# A nanobody against a DUF3088 domain-containing protein

The starting design is a nanobody whose three CDR loops settle around a short helix of the target, a DUF3088 domain-containing protein. All structures and binding effects here are computed estimates that experiments would have to confirm.

Target: MSRDILYLLKHDFREGPGAAFYCPECTQITGVLALYPQLRHALDVRYVDFPRPRAEIIALIGEANQSCPVLILGDAKRGRVKGVKVETFGDRRFVAGAEEIGKCFSQVHGVGRPH

Starting binder: QVQLVESGGGLVQPGGSLRLSCAASGITFNNYIMGWYRQAPGKQRELVARSSSSGSTNYADSVKGRFTISRDNDKSTVYLQMNSLKPEDTAVYYCNIIYYNRRYDRVVESWGQGTQVTVSS

Predicted complex (target, then binder):
């Protein structure tokens, strides 16, 4: 069984003319990884380009669930993640959004809780 | 196990049109993305267009308004309608599919063999 997969948007993406963008929610999770480097070893962290369709995410959890950040849970035998909104696509489970992902990291990996 | 066969390439004059086809076989899943890439001599392979199974599309800026990707899900086939062709569109065009491979437990890409498109007077 693979590690949990964390999808983040690549920074400095373009949408129209002007300055590049970054994803604020993705940077919240990037900050958590910087604070707790042990998470990096526990996760398969992947970066995708901004434009949809986001092919890798869609292939795993479907087109409706391609927003970033998203954490795809790799271990099907893992018990309930209490207090975290865990969504499903087929037999795969995932956690969407920085707040819920932060809660999942705290419960599963024992890092600090989002306030 | 997924195999892709491109067709429809050829020689065409500037301003002309071509329609590329890519037939996929060995698909046993519903959730995949197909697209077209191209590679001119001495250049890197670049995205031309891609389409999700629900019809969401993305195009390279250089082809917007001239090329259209479409799908026939019953035939597991994607098409690239190429209008107003320019000499700079000359390249080998590759079909691509991105899907979850359950045996390797990962997302994989498969590529066709490519079809040559040449735009010259």
């Amino acid at each position: 069984m693979s590690r949990d997969i964390l999808y983040l948007l690549k920074h400095d993406f373009r949408e129209g003319p002007g300055a590049a963008f970054y994803c604020p929610e993705c940077t919240q999770i990037t900050g958590v990884l910087a604070l707790y480097p042990q998470l990096r070893h526990a996760l398969d962290v992947r970066y995708v380009d901004f434009p949809r369709p986001r092919a890798e995410i869609i292939a795993l959890i479907g087109e409706a669930n391609q927003s970033c950040p998203v954490l795809i849970l790799g271990d099907a035998k893992r018990g309930r993640v209490k207090g975290v909104k865990v969504e499903t696509f087929g037999d795969r489970r995932f956690v969407a959004g920085a707040e819920e992902i932060g809660k999942c990291f705290s419960q599963v990996h024992g890092v600090g809780r989002p306030h | 196990q997924v195999q892709l066969v491109e067709s429809g390439g050829g020689l065409v004059q500037p301003g002309g049109s071509l329609r590329l086809s890519c037939a996929a076989s060995g698909i046993t899943f519903n959730n995949y993305i197909m697209g077209w890439y191209r590679q001119a001599p001495g250049k890197q392979r670049e995205l031309v267009a891609r389409s999700s199974s629900s019809g969401s599309t993305n195009y390279a800026d250089s082809v917007k308004g001239r090329f259209t990707i479409s799908r026939d899900n019953d035939k597991s086939t994607v098409y690239l309608q190429m209008n107003s062709l320019k000499p700079e569109d000359t390249a080998v065009y590759y079909c691509n599919i991105i899907y979850y491979n359950r045996r390797y437990d990962r997302v994989v890409e498969s590529w066709g063999q490519g079809t040559q498109v040449t735009v010259s007077s």

Numbering runs sequentially along each chain, without an antibody scheme. The binder's N31, I33, I98, Y100 and V107 cover the target helix, from A55 to L60. CDR2 meets the flanking target loops at P53 and E63, while the binder's R102 forms a salt bridge with target D91.

## Along the target helix

The binder's S56 grazes target R52, P53 and E63, and its Y100 rests on target L60 and R92. In which direction does S56→W/Y100→E shift affinity?

Result: Sharply downward, by prediction. The candidate has no reliable pose. Bulk at 56 or a charge beside a leucine could be responsible, but the swaps cannot be separated.

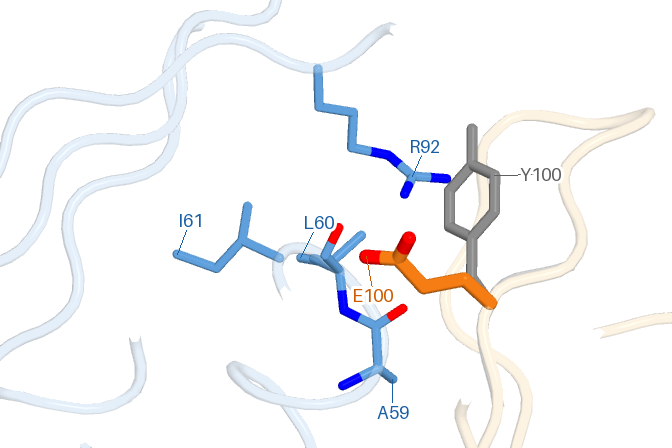
Y100→E laid onto the earlier pose near target A59, L60, I61 and R92, with the old side chain gray, the new one orange and target residues blue. The close-ups each come from a single predicted structure, whose polar contacts are dashed; the description keeps to bonds found in a majority of the models.

Back in the starting design, I98 lies against target A55, and E109 makes no lasting contact. What impact does I98→V/E109→Y have on binding strength?

Result: Predicted strength increases greatly, making this the best design so far. V98 still meets A55, Y109 packs and hydrogen-bonds against target E56, and the binder's N58 now reaches target P51. Replacing an acid with a hydrogen-bond donor near E56 plausibly helps, though either swap may contribute.

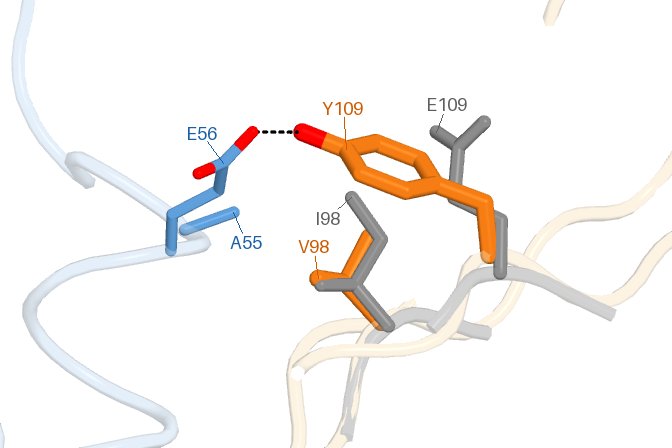
I98→V/E109→Y beside target A55 and E56.

Could Y109→R, replacing that tyrosine on target E56, cost the binder some grip?

Result: Yes, the predicted grip loosens greatly, so tyrosine stays. Arginine might seem a natural partner for glutamate, yet it finds no stable contact. The binder also loses N58's packing on target P51 and a hydrogen bond from N31 to the target A59 backbone. The ring apparently offers a fit that positive charge cannot replace.

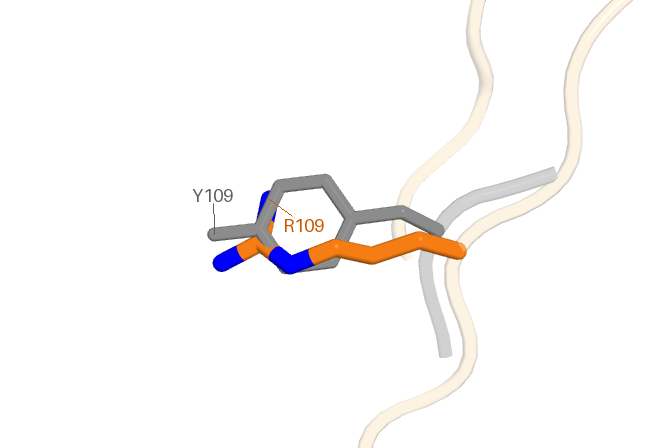
Y109→R, with the old binder laid onto the new pose and no target residue near enough to draw.

## Around target P53 and A55

The binder's R50 touches target P53 and A55 and hydrogen-bonds to the P53 backbone. How does R50→P look for binding?

Result: Promising: predicted binding improves, and the swap is kept. P50 retains only the packing on P53, which the binder's S52 stops packing against. Fewer contacts do not explain a gain, but a compact, uncharged residue may suit this nonpolar spot better.

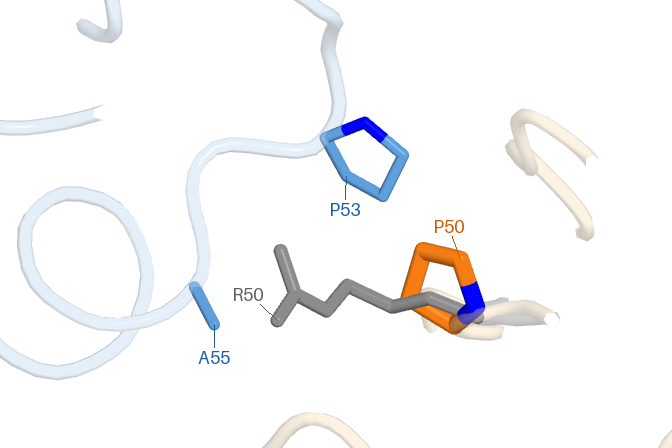
R50→P beside target P53 and A55.

In CDR1, I33 sits on target A55 and I58. Which way does I33→V move affinity?

Result: Upward; affinity is predicted to rise, and V33 joins the best design so far. It keeps both contacts, and the binder's S52 regains target P53. Removing one carbon perhaps lets the surfaces settle closer.

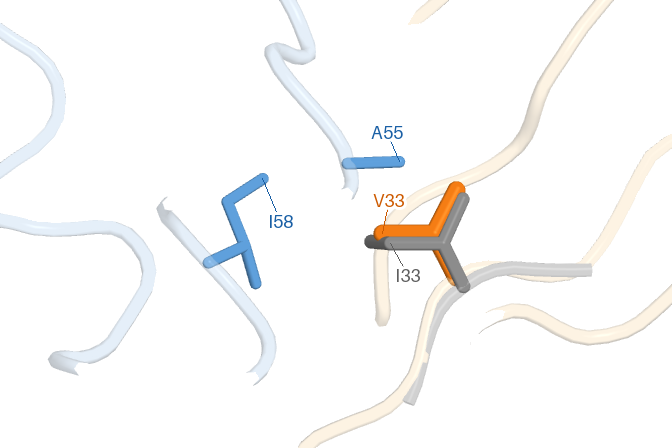
I33→V against target A55 and I58.

The binder's S56 still only skims target R52, P53 and E63. What does S56→P do to binding strength?

Result: Computed strength decreases, and serine remains. Proline brushes only R52 and P53, although the binder's S53 gains a hydrogen bond to E63. Its rigid ring and missing backbone NH may suit this loop poorly.

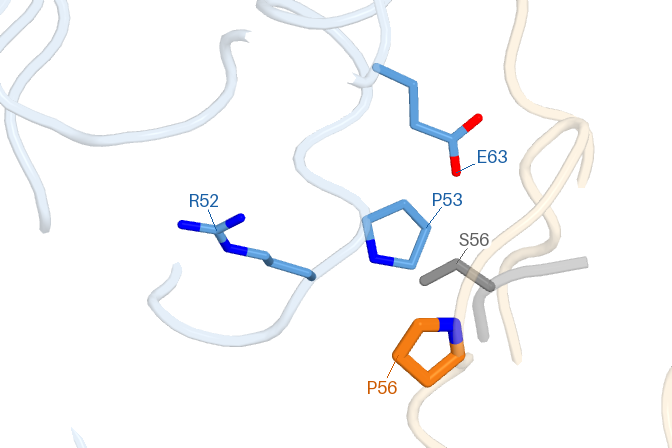
S56→P near target R52, P53 and E63.

## CDR3 and the target's helix and N terminus

The binder's V98 covers target A55, while Y100 leans on target L60 and R92. Might V98→A/Y100→R weaken the hold?

Result: Yes, the modelled hold weakens greatly, and both swaps are dropped. A98 hardly reaches target A55 and A59. R100 keeps the tyrosine's partners and forms a salt bridge with target D91, but sits near the positive R92. The binder's D105 leaves target M1 to pair with R92. Lost packing or charge repulsion could outweigh the new salt bridges.

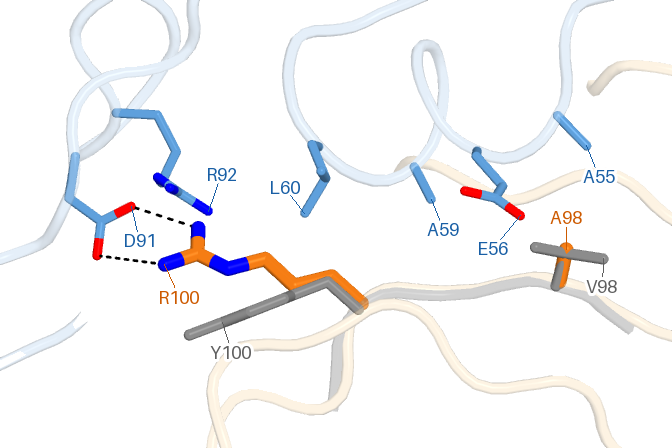
V98→A/Y100→R among target A55, E56, A59, L60, D91 and R92.

In the best design so far, D105 packs on target M1 and hydrogen-bonds to its backbone. What is the outlook for D105→I?

Result: Very poor; predicted binding deteriorates greatly, and aspartate stays. No trustworthy pose emerges, so contacts cannot tell us why. A branched, oily side chain may be awkward at this position.

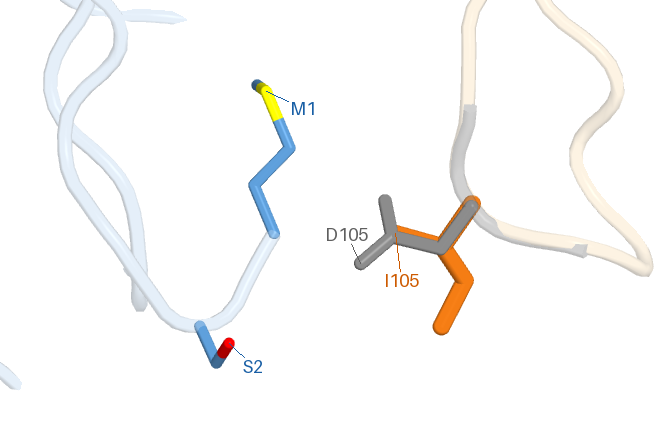
D105→I laid onto the earlier pose beside target M1 and S2.

## The CDR2 serines

Return to the binder's S56, at the fringe of target R52, P53 and E63. Where does S56→T take affinity?

Result: In neither direction; predicted affinity is about unchanged, so serine is retained. Threonine packs on R52 and hydrogen-bonds to E63. A small hydroxyl side chain seems acceptable, but extra contacts need not bring a gain.

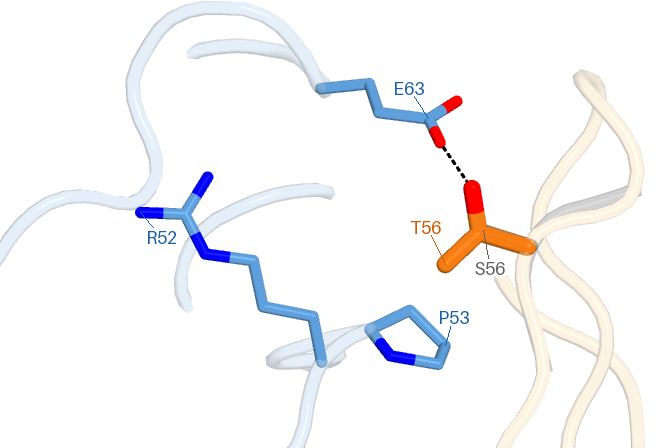
S56→T with target R52, P53 and E63.

The binder's S52 packs against target P53 and hydrogen-bonds to target E63. How does S52→N affect binding strength?

Result: Predicted strength decreases, and the swap is set aside. Asparagine preserves both interactions and adds packing on E63, so the contacts leave the loss unexplained. The larger amide may fit less comfortably.

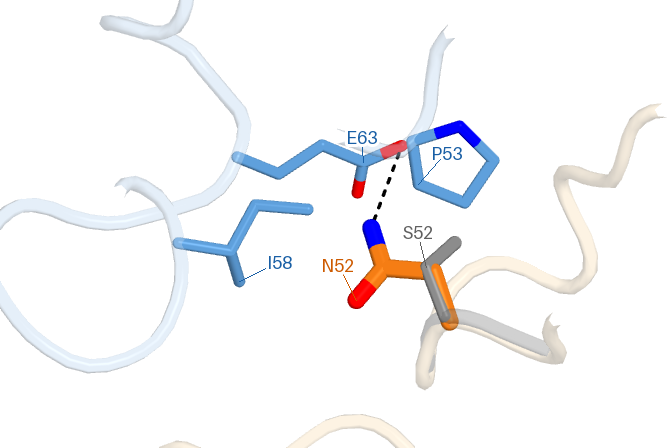
S52→N among target P53, I58 and E63.

Could S56→F, replacing the binder's light touch on target R52, P53 and E63, loosen its grip?

Result: Yes, the expected grip loosens, and S56 stays. Phenylalanine packs on R52 and P53 but no longer reaches E63. Taken with proline and threonine, this suggests that the position prefers something small and polar.

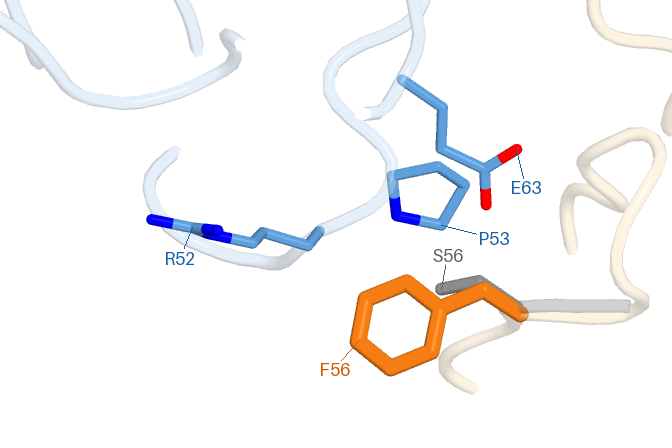
S56→F beside target R52, P53 and E63.

The binder's S53 makes only glancing contact with target E63. How does S53→A look for binding?

Result: Unremarkable, with predicted binding about the same and the swap not adopted. Alanine grazes E63 too, so this hydroxyl probably contributes little.

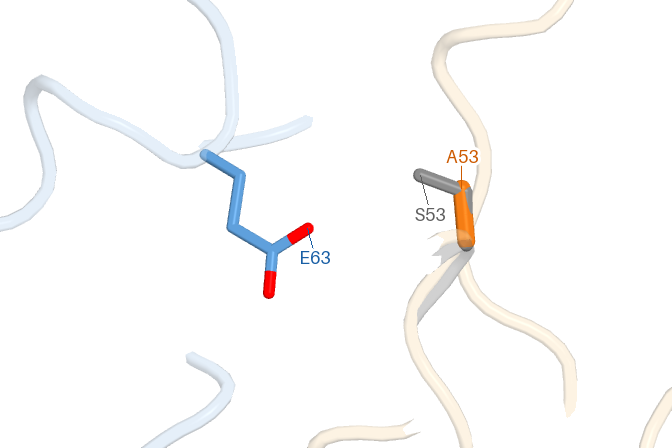
S53→A near target E63.

## The CDR3 contact surface

Consider again the binder's D105, with its packing and backbone hydrogen bond at target M1. In which direction does D105→S shift affinity?

Result: Neither; computed affinity holds about level, and D105 is retained. Serine has no persistent target contact, so the M1 interaction appears dispensable. Isoleucine's effect therefore more likely reflects its shape or hydrophobicity than the loss of that bond.

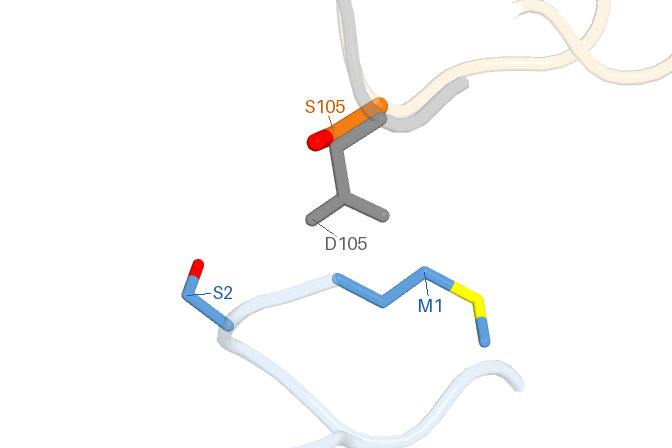
D105→S near target M1 and S2.

The binder's V107 rests on target E56 and L60. What is the impact of V107→I on binding strength?

Result: Predicted strength is essentially unaffected, so valine stays. Isoleucine keeps both partners, and the binder's Y100 picks up target A59. There seems to be room for another carbon, but little reward for it.

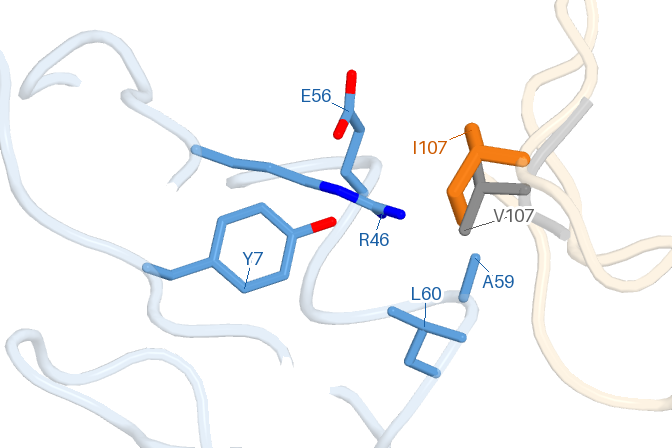
V107→I amid target Y7, R46, E56, A59 and L60.

Could V98→H, at the binder's contact with target A55, cost some grip?

Result: Yes, the predicted grip loosens greatly, and V98 remains. Histidine still meets A55, but the binder's Y109 loses both its packing and its hydrogen bond at target E56. New contacts, from binder S54 to target E63 and binder V107 to target A59, do not compensate. The larger, polar ring probably disturbs the fit along the helix.

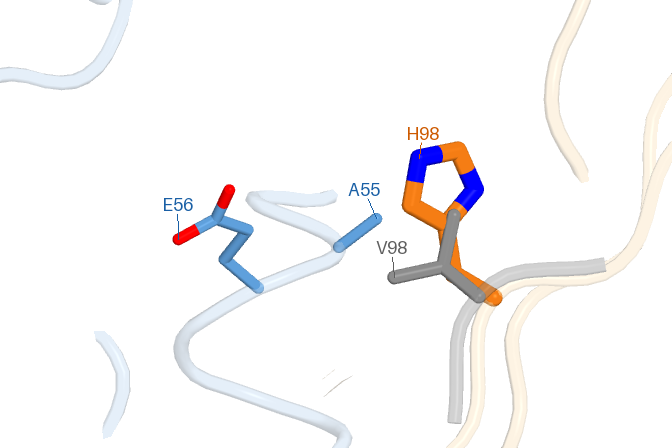
V98→H beside target A55 and E56.

## CDR2 across the target loops

The binder's S52 engages target P53 and E63, and its N58 lies on target P51. What are the prospects for S52→G/N58→G?

Result: Poor; modelled binding deteriorates, and neither swap is kept. G52 only skims E63, and G58 only skims target R52 and P53, although binder residues 53, 54 and 56 gain backbone hydrogen bonds to E63. Lost packing or a floppier loop could explain the decline, and neither swap can be singled out.

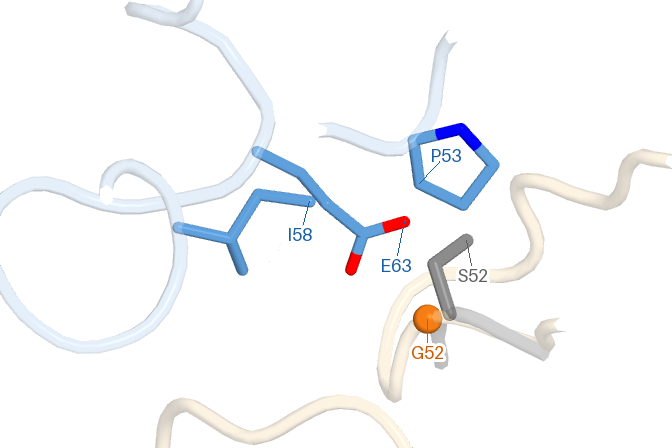
S52→G near target P53, I58 and E63.

## What this target wants

The best design overall carries I33→V/R50→P/I98→V/E109→Y. It is predicted to bind far better than the start, with a confidently modelled interface.

Final binder: QVQLVESGGGLVQPGGSLRLSCAASGITFNNYVMGWYRQAPGKQRELVAPSSSSGSTNYADSVKGRFTISRDNDKSTVYLQMNSLKPEDTAVYYCNIVYYNRRYDRVVYSWGQGTQVTVSS

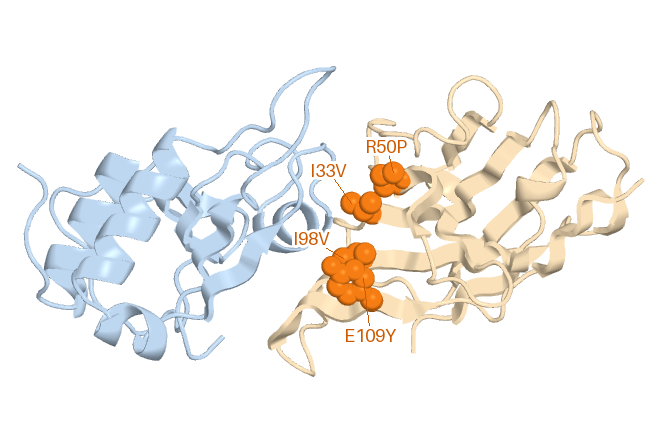
The final complex, with the target pale blue, the binder pale orange and side chains that differ from the start as orange spheres.

The predictions favor compact, nonpolar binder residues over target P53, A55 and I58: proline at 50 and valine at 33 and 98. Along the helix, they favor tyrosine at 109 against target E56, and valine or isoleucine at 107 against target E56 and L60. Binder Y100, on target L60 and R92, is worth keeping, though it was never swapped alone. The binder's N31 on target F89 and R102 on target D91 also contribute contacts, but their importance is untested.

In CDR2, the predictions favor small hydroxyl side chains near target E63: serine at 52, alongside the hydrogen-bonding S54, and serine or threonine at 56. Binder N58 adds packing on target P51, while position 105 accepts aspartate or serine.

The swaps to avoid, by prediction, are asparagine at binder position 52, proline or phenylalanine at 56, histidine at 98, isoleucine at 105 and arginine at 109. Charges at 100 and glycines at 52 and 58 are suspect on the evidence of paired swaps only. Overall, the predictions reward a close fit around the helix more than added contacts or opposite charges.